# Substitutions in a minibinder directed at the lipoprotein Blc

The target is the outer membrane lipoprotein Blc from Gammaproteobacteria.

Target sequence: MRHILNGNLQIILLFFILSGCTSKPETVLPVTNFSLDSYLGVWHEIARIDNRFERGLTDVTATYANRNDGGIEVLNRGYHLESNQWKEATGKAYFLEDQSIGHLKVSFFGPFYSSYLIFEYSEGSYAYVTGNSYEYLWLLSRTKVVSKTVIDKFISKANSLGFDTSKLIYNASYFDQKPTLSGEELL

Starting binder sequence: MPGAYMPFEPKQFLKLPKEEAAEVLNEQLTSALSFFLEYLKEEIEEDPDDEQSIYYYNRVYDILERRAQ

All structures and binding effects described here are predicted by computation, and none has been measured.

## 1. Y5->F

The substitution Y5->F, in helix 1 of the binder, is predicted to be helpful. The starting design has no reliable placement on Blc, whereas this one settles with F5 against target F53 and E54. Removing the hydroxyl probably makes the ring easier to bury. This design becomes the current lead.

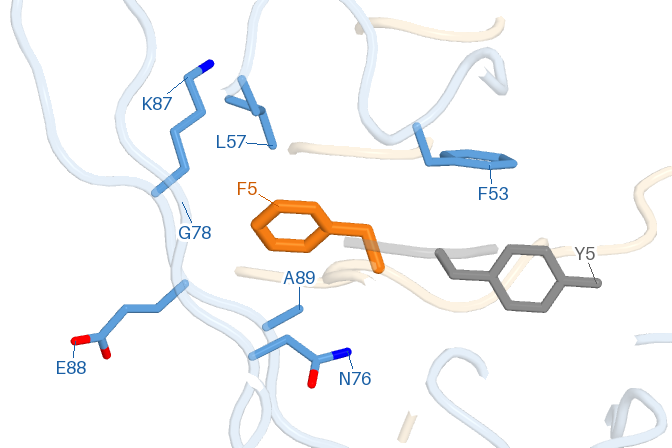
Y5->F near target F53, L57 and N76, with the old side chain in gray, the new one in orange and target residues in blue. Each close-up shows one of several predicted models, with close polar atoms joined by dashes; a bond that most other predictions lack is treated as absent in the text.

## 2. A4->F, F5->L, F8->Q and F35->D

Together, A4->F, F5->L, F8->Q and F35->D are expected to reduce affinity. In the current lead, binder A4 touches target N76, while binder F5, F8 and F35 gather around target F53. The new design cannot be placed reliably. Loss of that aromatic cluster is a plausible cause, although no single substitution can be blamed.

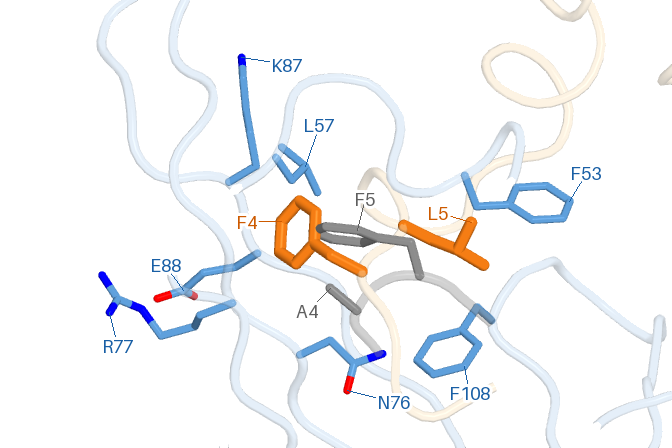
A4->F and F5->L near target F53, N76 and F108.

## 3. F35->Y

In helix 3, F35->Y is predicted to be harmful. Binder F35 rests against target F53 and K87, and with tyrosine the binding mode becomes uncertain. The added hydroxyl may be hard to accommodate in this particular arrangement of the interface.

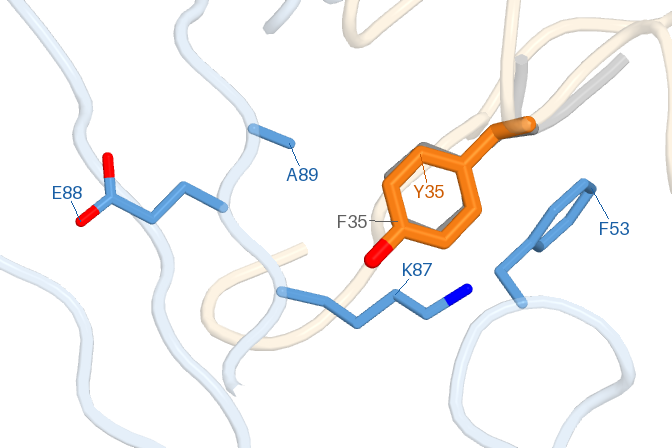
F35->Y beside target F53, K87, E88 and A89.

## 4. F13->D

Affinity is expected to fall with F13->D in helix 1. Binder F13 lies against target F112, and the aspartate design has no dependable fit. A short, charged side chain is presumably a poor cover for the target's aromatic ring.

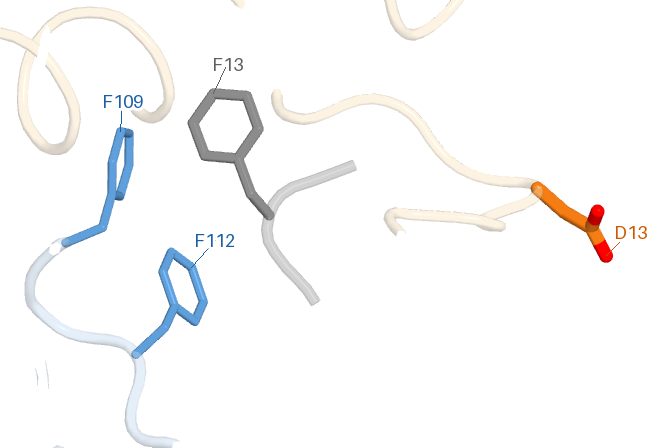
F13->D overlaid on the current lead's pose, with target F109 and F112.

## 5. L33->E

The helix 3 substitution L33->E is predicted to be harmful. Binder L33 only grazes target F109, yet glutamate leaves the complex poorly defined. So light a contact hardly explains the result, though a charge may be unwelcome near F109 or within the binder's own fold.

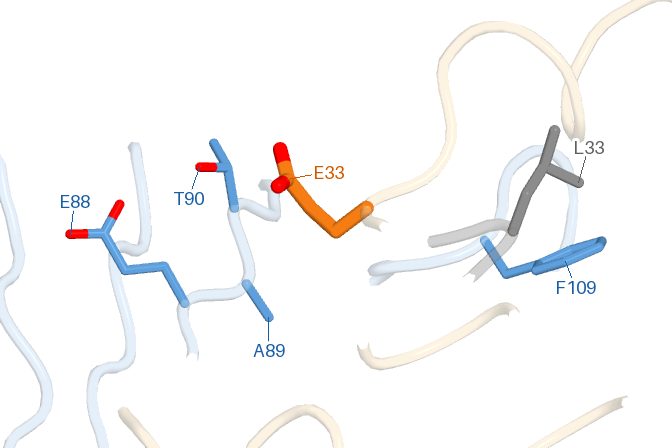
L33->E overlaid on the current lead's pose, near target E88, T90 and F109.

## 6. G3->Q, F5->M, E9->Q and F13->N

Combining G3->Q, F5->M, E9->Q and F13->N is expected to reduce affinity greatly. In the current lead, the backbone of binder G3 hydrogen-bonds to target N76, and binder E9 brushes target S114. Binder F5 and F13 meet target F53 and F112, respectively. No convincing placement survives, perhaps because both rings are removed, but the individual effects cannot be separated.

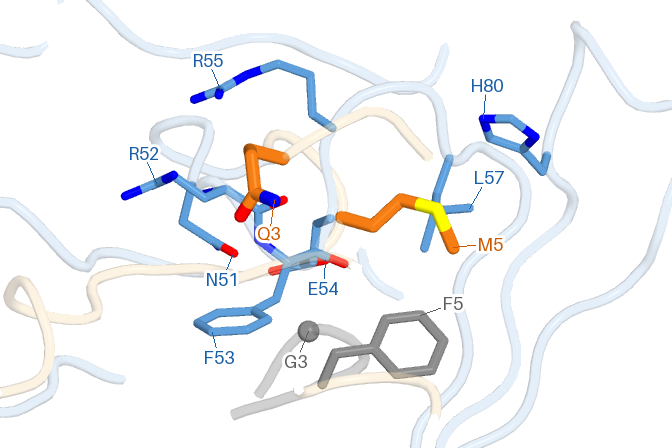
F5->M and G3->Q overlaid on the current lead's pose, near target F53, E54 and L57.

## 7. F8->E, E9->Q, F35->Y and Y61->K

The combination of F8->E, E9->Q, F35->Y and Y61->K is expected to enhance affinity. Binder position 8 leaves target F53, F109 and F112 for N132 and Y136, hydrogen-bonding to the latter. Where E9 only brushes the surface, binder Q9 hydrogen-bonds to target S114 and the backbone of V106, F108 and F109. Its amide can donate as well as accept hydrogen bonds, which may suit this stretch of backbone.

Binder Y35 still meets target F53, and position 61, in helix 4, has no lasting target contact before or after. The predicted gain belongs to the group, even though F35->Y alone is unfavorable in design 3. All four substitutions pass into the current lead.

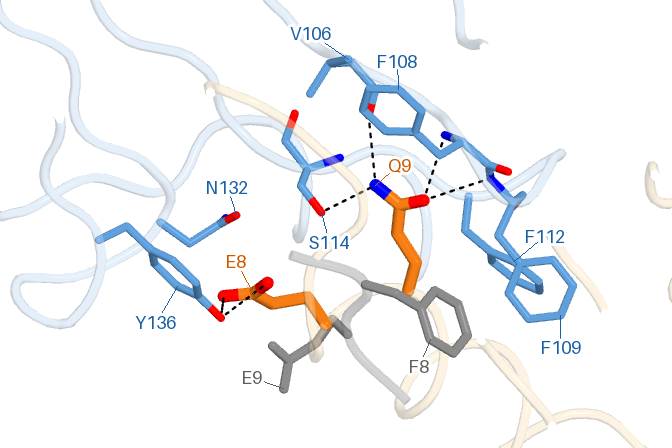
E9->Q and F8->E with target V106, F108, F109, S114, N132 and Y136.

## 8. F5->L

On its own, F5->L is predicted to be very harmful. Binder F5 now sits among target F53, F108 and F109, and the leucine design finds no reliable position. Hydrophobicity alone seems insufficient here, and the larger, flat ring probably matters.

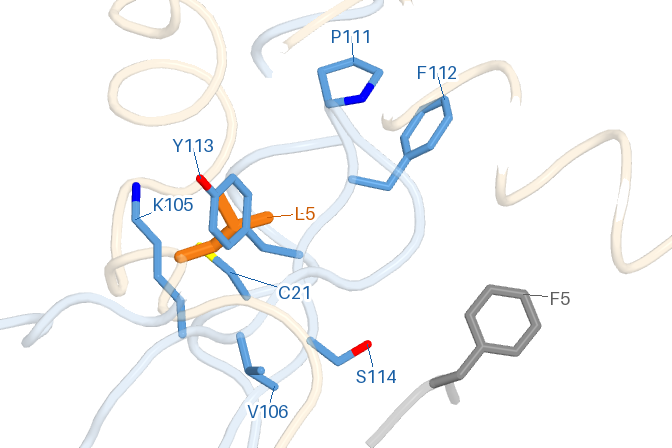
F5->L overlaid on the current lead's pose, with target V106, F112, Y113 and S114.

## 9. E42->W

A large reduction in affinity is expected from E42->W in helix 3. Binder E42 lies along target R52 and forms a salt bridge with it, whereas the tryptophan design has no well-defined binding mode. Losing the charge pair, adding bulk or both could be responsible.

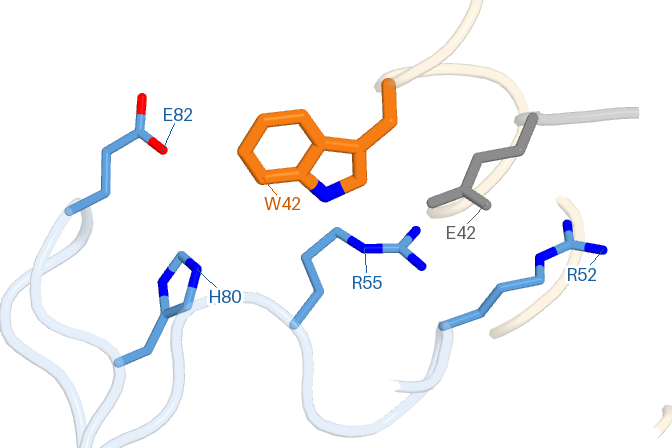
E42->W overlaid on the current lead's pose, near target R52, R55, H80 and E82.

## 10. E8->F

Restoring the starting residue through E8->F is predicted to be harmful. Binder position 8 exchanges its contacts with target N132 and Y136, including the hydrogen bond, for packing against F109. The binder shifts, and its M6 loses target S114 and Y136. Glutamate therefore appears useful in this background, perhaps by holding helix 1 against the polar patch.

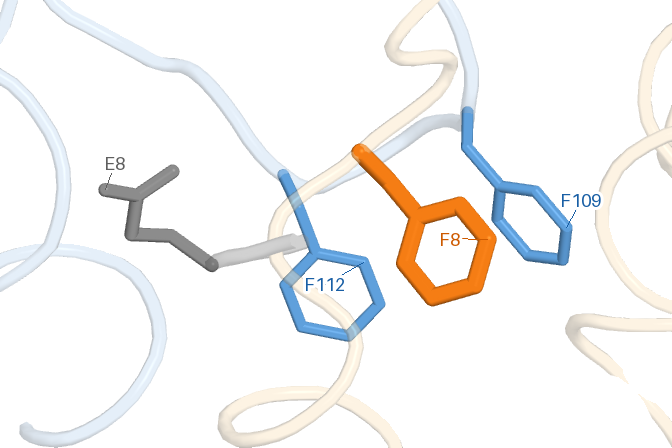
E8->F near target F109 and F112, with the earlier binder overlaid on the new pose.

## 11. P10->F

In helix 1, P10->F is expected to enhance affinity greatly. Binder P10 scarcely reaches target F53 and F109, while phenylalanine packs against both. The ring probably fills a gap between them, and removing proline may also favor the helix.

The binder repositions as well. Its M1 gains a backbone hydrogen bond to target E45, and its P2 moves from target W138 to E54 and L57. Binder F5 leaves target F53 and F109 and now lies among V106, F108, S114, Y116 and W138. This design becomes the current lead.

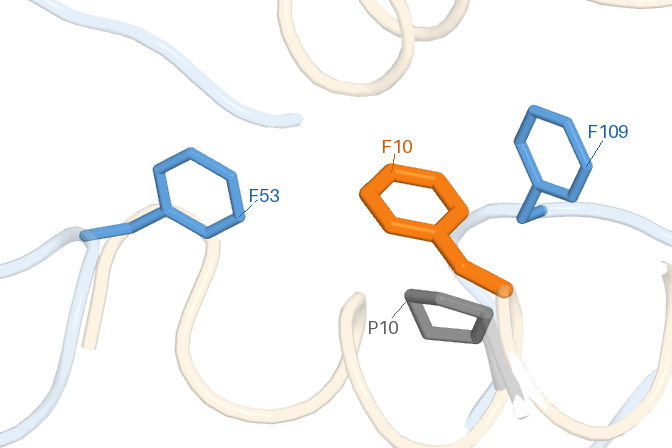
P10->F with target F53 and F109.

## 12. E8->F

Repeated with binder F10 present, E8->F is predicted to be harmless, with about no change in affinity. Binder E8 hydrogen-bonds to target S114, N132 and Y136, whereas phenylalanine rests against G20, S114 and N132. Packing may offset the lost bonds, or F10 may make the binder less dependent on them. The current lead keeps E8.

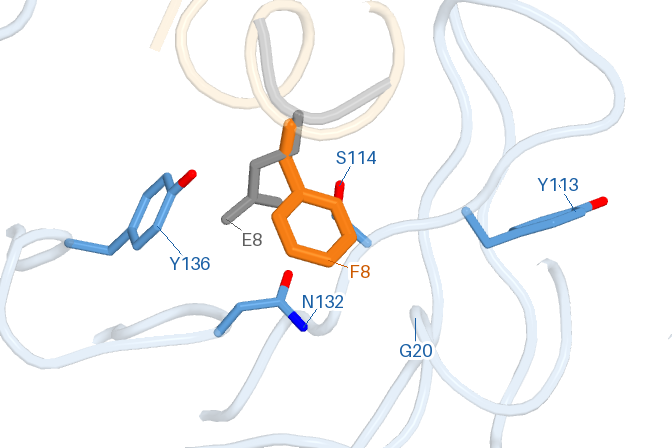
E8->F near target G20, S114, N132 and Y136.

## 13. M6->W

The helix 1 substitution M6->W is predicted to be very harmful. Binder M6 touches target F108, and tryptophan adds F53 and A89. However, binder M1 leaves target Y116, W138 and L140 for E54, L57 and N76. The bulky ring may gain local contacts at the cost of displacing the N-terminus from a hydrophobic site.

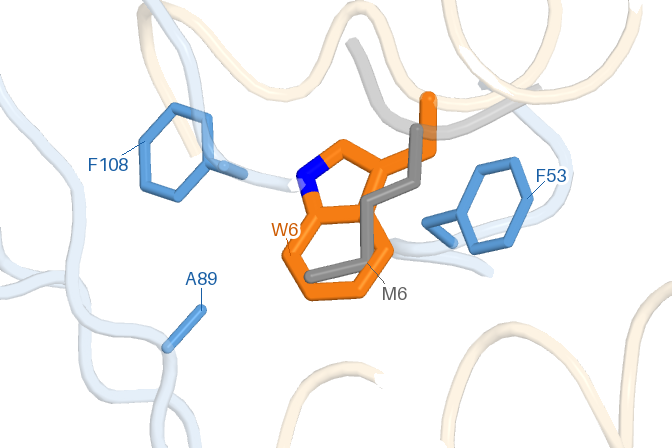
M6->W with target F53, A89 and F108.

## 14. F5->Y, Q9->E, P17->S and E38->D

Made together, F5->Y, Q9->E, P17->S and E38->D are expected to reduce affinity. Binder Y5 keeps the neighbors of F5, but binder E9 lacks glutamine's hydrogen bonds to target S114 and the V106 backbone. Shortening binder E38, in helix 3, removes its salt bridge with target K87 and its contact with F53. Binder loop position 17 has no persistent contact in either form. Several changes could thus contribute.

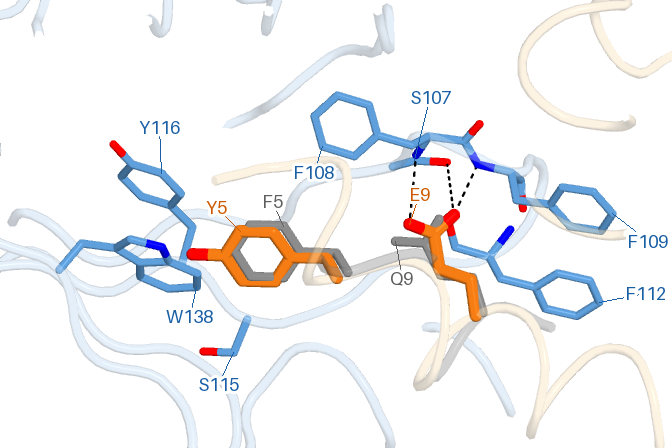
Q9->E and F5->Y with target S107, F108, F109, Y116 and W138.

## 15. F5->Y

Taken alone, F5->Y is predicted to be harmful. The tyrosine gains a hydrogen bond to the backbone of target S115 but leaves F108 and Y116, while binder M1 loses target Y116, W138 and L140. Satisfying the hydroxyl seems to cost hydrophobic packing, consistent with the preference for phenylalanine in design 1.

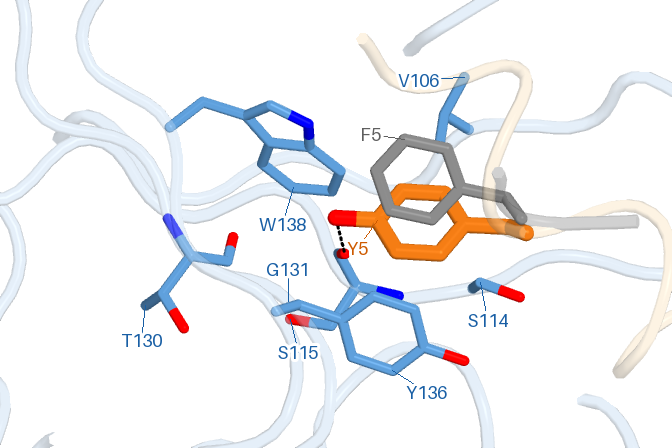
F5->Y among target V106, S114, S115, Y136 and W138.

## 16. E20->R

The charge reversal E20->R, in helix 2, is predicted to be harmless but brings no clear gain. Binder E20 only skims target Q10, and arginine makes no sustained contact, suggesting a peripheral position. The current lead is retained.

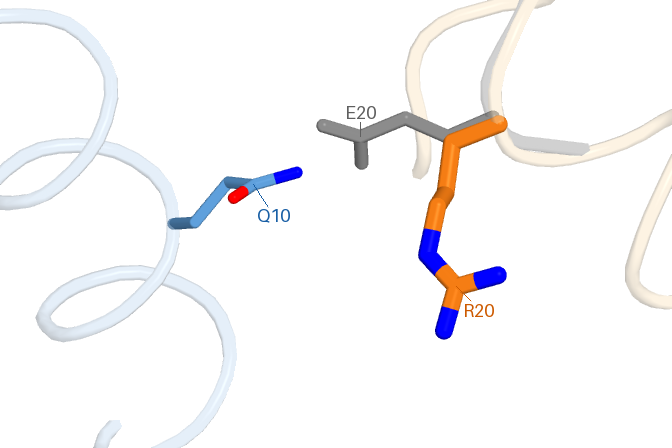
E20->R with target Q10.

## 17. Q9->F

With Q9->F, affinity is expected to drop sharply. Phenylalanine contacts target S107 to F109 and F112 to S114, but cannot reproduce glutamine's hydrogen bonds. Binder F5 also loses target F108 and Y116. Despite its aromatic surroundings, position 9 apparently needs to pair with the target backbone.

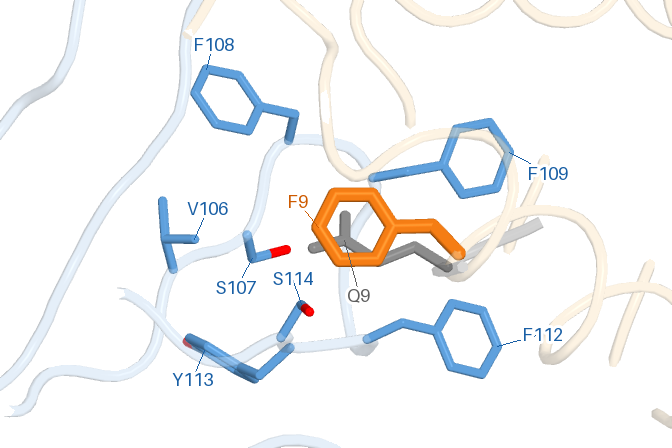
Q9->F among target V106, F108, F109, F112, Y113 and S114.

## The final design and what the predictions favor

Design 11 is the best overall, with a confidently modelled interface and a large predicted improvement over the start. It carries Y5->F, F8->E, E9->Q, P10->F, F35->Y and Y61->K.

Final binder sequence: MPGAFMPEQFKQFLKLPKEEAAEVLNEQLTSALSYFLEYLKEEIEEDPDDEQSIYYYNRVKDILERRAQ

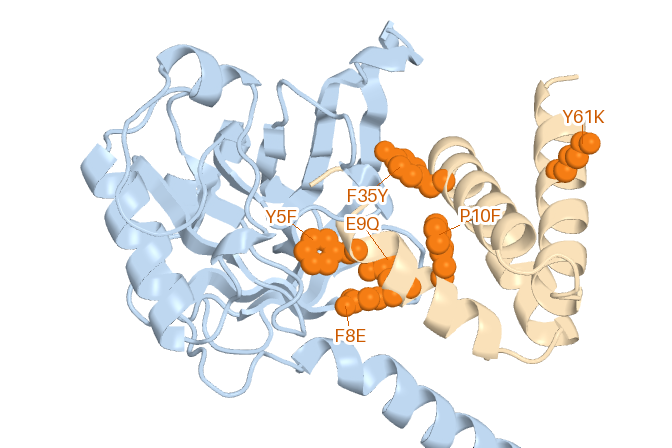
The final complex, with Blc in pale blue, the binder in pale orange and side chains that differ from the start as orange spheres.

The predictions favor a binder whose first helix combines aromatic packing with hydrogen bonds to the target backbone. Phenylalanine suits binder position 5, beside target F108, Y116 and W138, and position 10, against target F53 and F109. Binder F13 covers target F109 and F112. Glutamine is preferred at binder position 9, while position 8 accepts glutamate or phenylalanine once F10 is present.

On helix 3, the predictions favor keeping binder E42 opposite target R52. The pairing of binder E38 with target K87 may also help, but is never tested alone. Neither binder Y35 nor K61 shows a benefit of its own.

The changes to avoid in the binder are leucine or tyrosine at 5, tryptophan at 6 or 42, phenylalanine at 9, aspartate at 13 and glutamate at 33. A larger side chain appears to pay where it fills a gap, but not where it sacrifices key polar bonds or displaces well-packed neighbors.